Q: The target is the MATH domain of the Dictyostelium discoideum TNF receptor-associated factor family protein DDB_G0290971.

Target sequence: KNSIIFATFSTHKLKRVNEGISTVPLDVGNNKFKLTLYPNGYDESNKGNISAYLYRVSINEPAVKVSFTFVFNNQDSRKNRTYRIQEYTFNGGATSGWGYPKTLKTVDVDSANGWLTDEDKLVIGLRI

Starting nanobody, numbered sequentially: EVQLVESGGGLVQPGGSLRLSCAASGRTSRLEVVGWFRQAPGKGRELVASINVNFGWTYYPDSVEGRFTISRDNAKRMVYLQMNSLRAEDTAVYYCAAIRRFSESNTYEYWGQGTQVTVSS

Here is the predicted structure of the unmutated complex.
Amino acid sequence: KNSIIFATFSTHKLKRVNEGISTVPLDVGNNKFKLTLYPNGYDESNKGNISAYLYRVSINEPAVKVSFTFVFNNQDSRKNRTYRIQEYTFNGGATSGWGYPKTLKTVDVDSANGWLTDEDKLVIGLRI
Amino acid sequence: EVQLVESGGGLVQPGGSLRLSCAASGRTSRLEVVGWFRQAPGKGRELVASINVNFGWTYYPDSVEGRFTISRDNAKRMVYLQMNSLRAEDTAVYYCAAIRRFSESNTYEYWGQGTQVTVSS
Repeated sequence: KNSIIFATFSTHKLKRVNEGISTVPLDVGNNKFKLTLYPNGYDESNKGNISAYLYRVSINEPAVKVSFTFVFNNQDSRKNRTYRIQEYTFNGGATSGWGYPKTLKTVDVDSANGWLTDEDKLVIGLRI
Repeated sequence: EVQLVESGGGLVQPGGSLRLSCAASGRTSRLEVVGWFRQAPGKGRELVASINVNFGWTYYPDSVEGRFTISRDNAKRMVYLQMNSLRAEDTAVYYCAAIRRFSESNTYEYWGQGTQVTVSS
């Protein structure tokens, strides 16, 4: 299936390294996932970049291999940025994640560059 | 680079309680998940609780139904397993184990040496 799930994030208050914000659980078939952003990076080596990770939270199920894409939406859709993960296995019995340590630069995420909605939200699509 | 040490095991009567501690040392900022496993003689290891140490998300299998509680104290680099209403079948060596943040394998890579819990009258 080629469905896409959209989530919105208020990122302007999360200025410290390793400060993350997660969605509510997102249903994908029989699995549940959470999309987590670290607007200023998940550690010091990624400071100044938005880190984006997908966590599998339905861990009582068999391991699942998925490909997934983060779509960072711009007001001008021609400027959308995509970040694809190919064939990653989420094992059962743990709530851990995989993704991109660096996506957009934190300083670039503003209304002037088209990354924020009229409500100052960053919109991320998850295609899985 | 990460070391895990369990403590708090011992002998306890059926119906009793015990609190296990897992002390983490080294580069603990690299950890994402800490889990407690147990292994009775002649049996495989069994996950009995896990916690995402960064977000506090917990998981418990049905076998410990409301009896076990995992918790964390990140300032002290500790993870705890509170075990209540203990039964003879809870007798096992209990291991603390951890998954590294954003590990490609997504598996428990760090293991403690274990602490014995014996539930017997």

All structures and binding effects here are computed, not measured.

What does V33A/F102H do to the nanobody?

A: Predicted binding is essentially unchanged. In CDR1, V33 rests against target T95 and S96, while the smaller alanine only grazes T95. In CDR3, F102 sits among the target's aromatic Y38, Y42, Y53 and W98. Histidine keeps Y42 and Y53 and adds a hydrogen bond to Y55, which may offset the lost packing. The starting design remains the parent sequence.

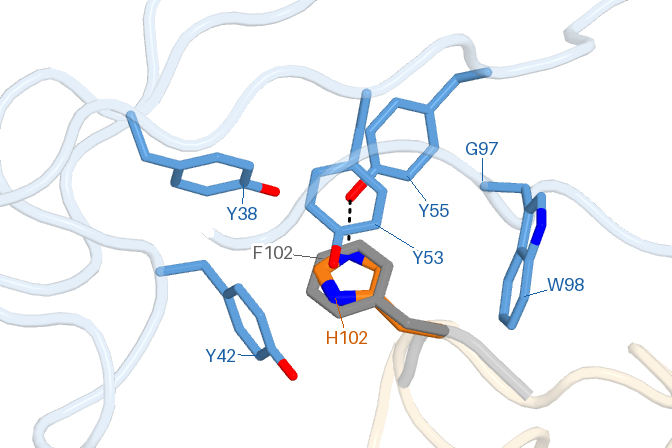
F102H beside target Y38, Y42, Y53, Y55 and W98, with the old side chain gray, the new one orange and the target blue. Throughout, dashed lines are the polar contacts of just the one model drawn; only those that persist from model to model count as bonds in the text.

Q: How does F55S/R101P fare?

A: Predicted binding is much weaker, and no reliable pose emerges. In CDR2, F55 lies against target T36, Y38 and Y55, a surface serine is too small to cover. In CDR3, R101 hydrogen-bonds to target N18 and the backbone of Y42, which proline cannot do. Either loss could be responsible.

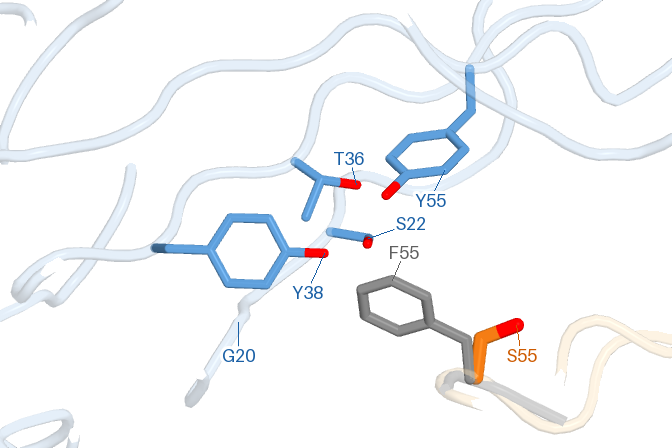
F55S, overlaid on the earlier pose, near target T36, Y38 and Y55.

Q: What about E104R, in CDR3?

A: Predicted binding is improved, and this becomes the parent sequence. Glutamate packs against target W98, whereas arginine reaches both W98 and Y88. Its long, positively charged side chain plausibly suits these aromatic rings better than a carboxylate does.

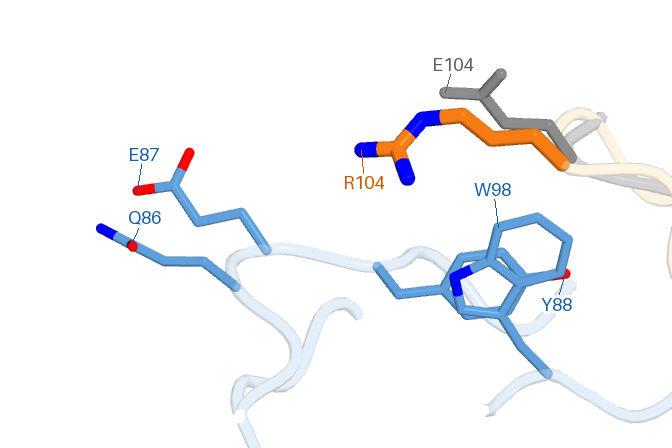
E104R with target Q86, E87, Y88 and W98.

Q: And V33S/F102H on that background?

A: It scores level with the parent sequence and is not kept. Serine trades valine's packing on target A94 and S96 for hydrogen bonds to the side chain and backbone of T95. Histidine again hydrogen-bonds to target Y55 but covers less of the aromatic cluster. Binder S50 and N52 lose bonds to the target backbone, so gains and losses may cancel.

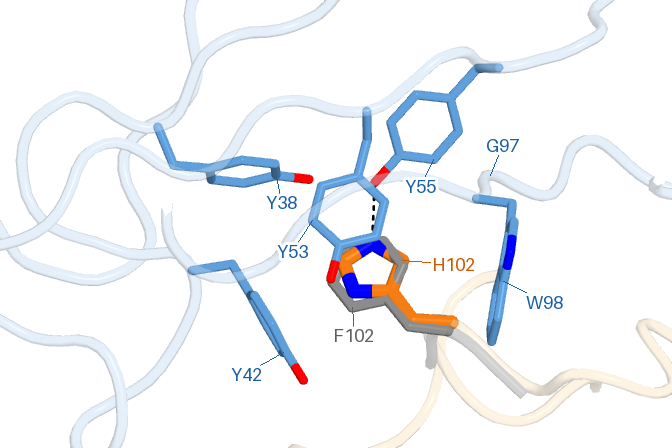
F102H among target Y38, Y42, Y53, Y55 and W98.

Q: What happens with F55N/Y108Q?

A: The design scores far below the parent sequence, with no dependable pose. Binder F55 packs against target T36 and Y55, while Y108, in CDR3, only brushes G93 and A94. Exchanging the more engaged ring for a small polar amide seems the likelier cause, though the edits are not separated.

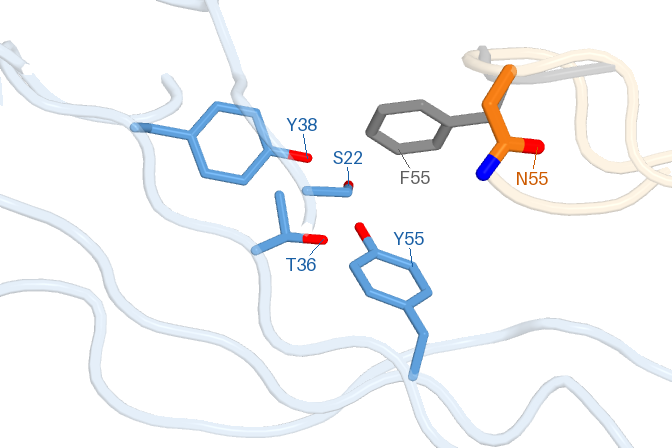
F55N, placed on the earlier pose, beside target S22, T36, Y38 and Y55.

Q: How about E32K/F102L?

A: Predicted binding is sharply reduced, and the nanobody cannot be placed with confidence. In CDR1, E32 hydrogen-bonds to target Y55, and lysine reverses its charge. Leucine keeps position 102 hydrophobic but offers the target's aromatic cluster no flat ring. Both edits may contribute.

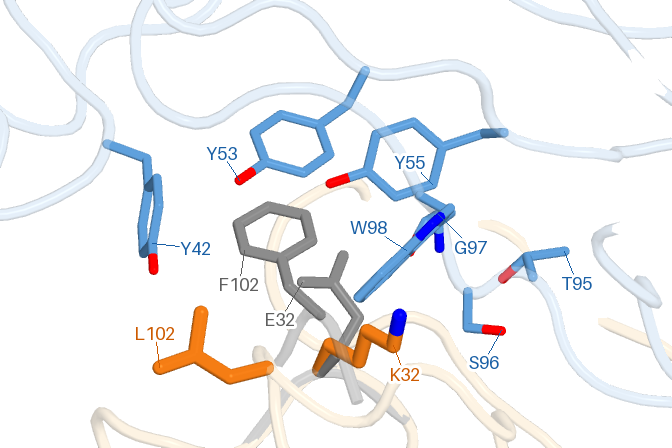
E32K/F102L, superimposed on the earlier pose, with target Y42, Y53, Y55, S96 and W98.

Q: What comes of R101Q/F102R?

A: It falls far below the parent sequence, leaving the predicted pose uncertain. Binder R101 bonds to target N18 and leans on Y42, and glutamine is shorter and uncharged. Arginine at 102 puts a long, charged chain where a compact ring sat, which may fit the target's tyrosines poorly.

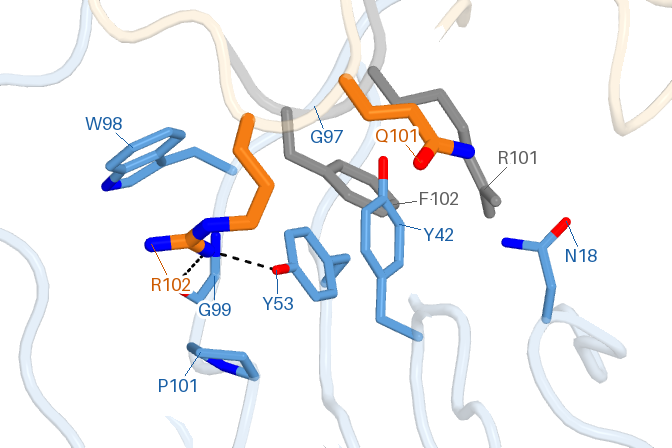
R101Q/F102R near target N18, Y42, Y53 and W98.

Q: And V33I/F102L?

A: Predicted binding is much weaker, without a trustworthy pose. Isoleucine adds bulk where valine meets target A94 and S96, and leucine removes the ring at 102. A second steep drop involving F102L suggests that hydrophobicity alone is insufficient there, although the edit never appears by itself.

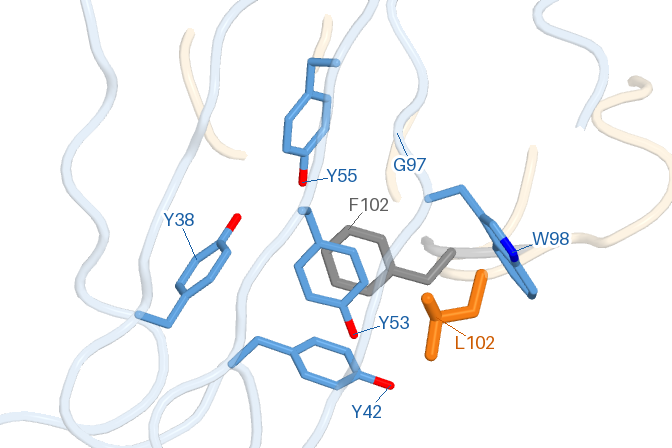
F102L with target Y38, Y42, Y53, Y55 and W98.

Q: What does Y59F/F102E do?

A: Predicted binding is greatly reduced, and no convincing pose is found. Binder Y59, in CDR2, touches target I59, N60 and G93, and phenylalanine removes only its hydroxyl. Glutamate at 102 is the stronger suspect, since it brings a negative charge to a site lined by target aromatic rings.

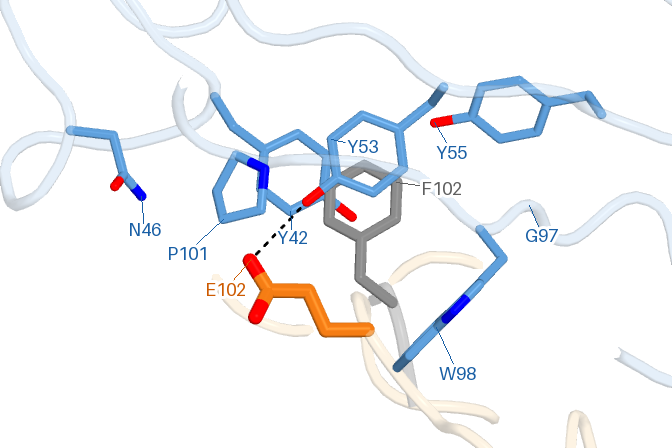
F102E beside target Y42, Y53, Y55 and W98.

Q: How does Y59G/Y108I compare?

A: It scores below the parent sequence. Glycine loses tyrosine's packing and scarcely reaches target I59, while isoleucine at 108 makes no consistent target contact. Binder S50 and N52 lose hydrogen bonds, and W57 leaves target T95. Stripping the side chain from 59 may loosen CDR2 as a whole.

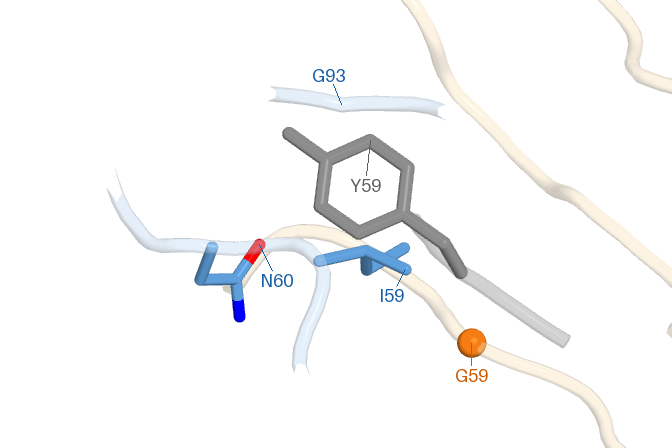
Y59G with target I59, N60 and G93.

Q: And V33S/Y59F together?

A: Predicted binding is stronger, making this the parent sequence. S33 hydrogen-bonds to the side chain and backbone of target T95, which valine's side chain cannot do. F59 keeps the hydrophobic contact with target I59 while releasing N60 and G93. Binder I99 and Y108 now pack on target A94, though S50 and N52 lose bonds to the target backbone. Neither edit can be credited alone.

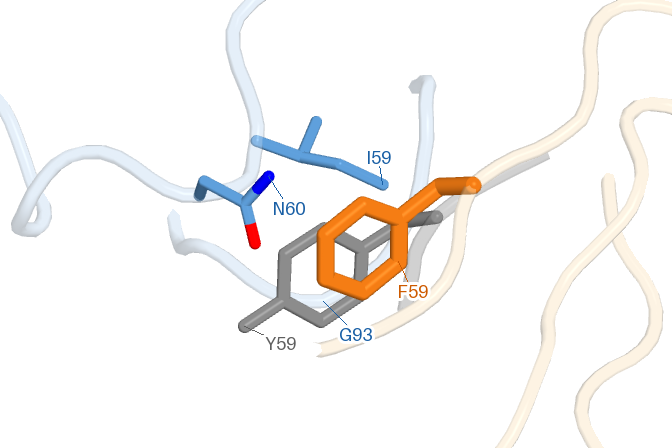
Y59F next to target I59, N60 and G93.

Q: What about R101K/F102Y?

A: The design scores far below the parent sequence. Lysine still bonds to target N18 but loses arginine's bonds to Y38 and the Y42 backbone. Tyrosine keeps target Y42 and Y53, but exchanges Y38, Y55 and G97 for W98 and P101. Preserving charge and aromaticity is not enough here, perhaps because arginine's branched tip or the size of the ring matters.

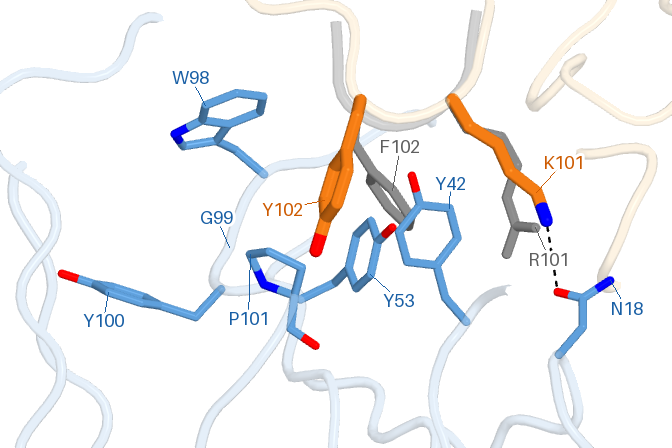
R101K/F102Y with target N18, Y42, Y53, W98 and P101.

Q: What does F102H do by itself?

A: Predicted binding is reduced. Histidine stays against target Y42 and Y53 and hydrogen-bonds to Y53 and Y55, but gives up phenylalanine's packing on Y38, Y55 and G97. On this background, the new bonds apparently do not repay the lost packing.

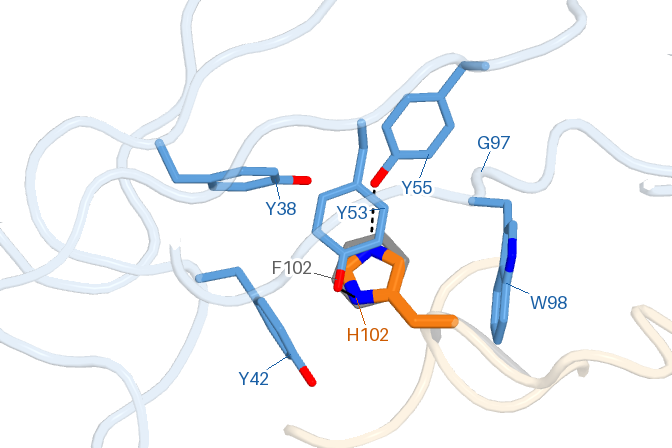
F102H alongside target Y38, Y42, Y53, Y55 and G97.

Q: And R101P/R104P?

A: Predicted binding is far weaker. Proline at 101 still touches target Y42 but forms none of arginine's hydrogen bonds, and proline at 104 only skims Y88 and W98. Binder F102 loses some packing and N106 loses its bond to target Y88, suggesting that the rigid prolines also distort CDR3.

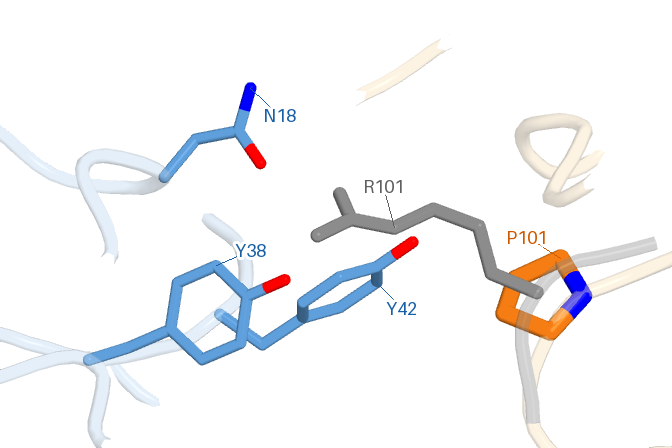
R101P near target N18, Y38 and Y42.

Q: How does F59V/F102H fare?

A: It scores above the parent sequence and replaces it. Where F59 touches only target I59, valine packs against V57, I59 and T95. H102 lies against target Y42, Y53, W98 and P101 and hydrogen-bonds to Y53. Binder S50 and I51 gain bonds to target T95, while S33 and N52 each give one up. Since F102H alone reduces predicted binding, F59V makes the difference on this histidine background, perhaps by letting CDR2 settle closer.

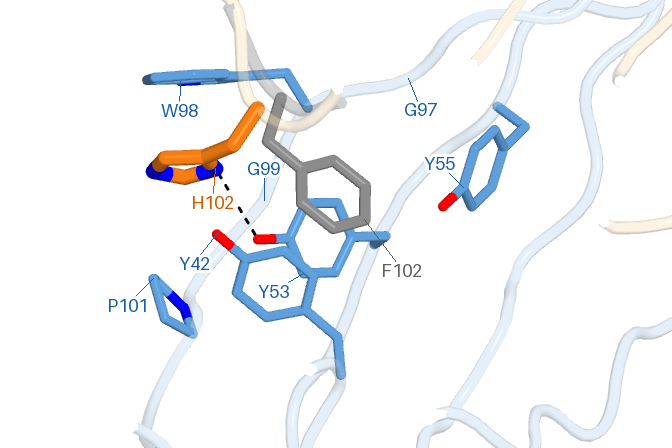
F102H with target Y42, Y53, W98 and P101.

Q: Which design is best overall?

A: This last one, carrying V33S/Y59V/F102H/E104R. Its modelled interface is confident, and its predicted binding is much stronger than that of the starting design.

Final sequence: EVQLVESGGGLVQPGGSLRLSCAASGRTSRLESVGWFRQAPGKGRELVASINVNFGWTVYPDSVEGRFTISRDNAKRMVYLQMNSLRAEDTAVYYCAAIRRHSRSNTYEYWGQGTQVTVSS

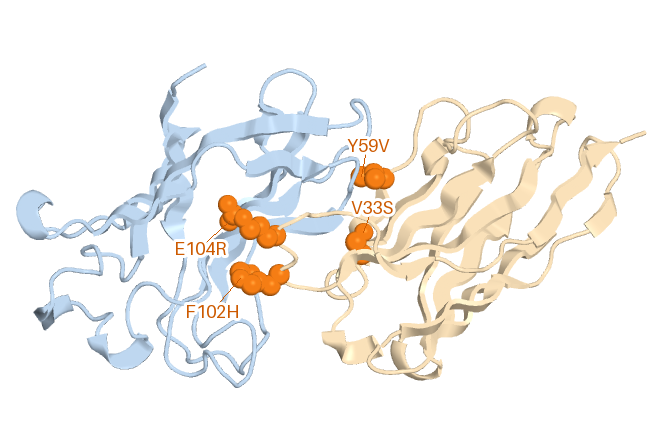
The final complex, with the target pale blue, the binder pale orange and the side chains that differ from the start as orange spheres.

Q: What does this target want from a binder?

A: The predictions favor a CDR3 that fits the target's aromatic surface. That means arginine at 101 to hydrogen-bond with target N18 and Y42, arginine at 104 against target W98, and a compact ring at 102 against target Y42 and Y53. Phenylalanine serves there, and histidine does well alongside V59. Binder residues 103 to 106 add hydrogen bonds to target Y88, N91 and S96.

Around target T95, the predictions favor hydrogen-bonding partners, supplied by binder S33, S50, I51 and N52, the last two using their backbones. Position 59 suits a hydrophobic side chain facing target I59, with valine in the best design. The rings of binder F55 and W57 cover the target strands around T36, Y38 and Y55, where binder E32 also packs.

The predictions argue against replacing binder R101, small polar residues at 55, lysine at 32, glycine at 59, prolines in CDR3, and leucine, tyrosine or charged residues at 102. These warnings all come from paired edits, so the blame on any single one remains an inference.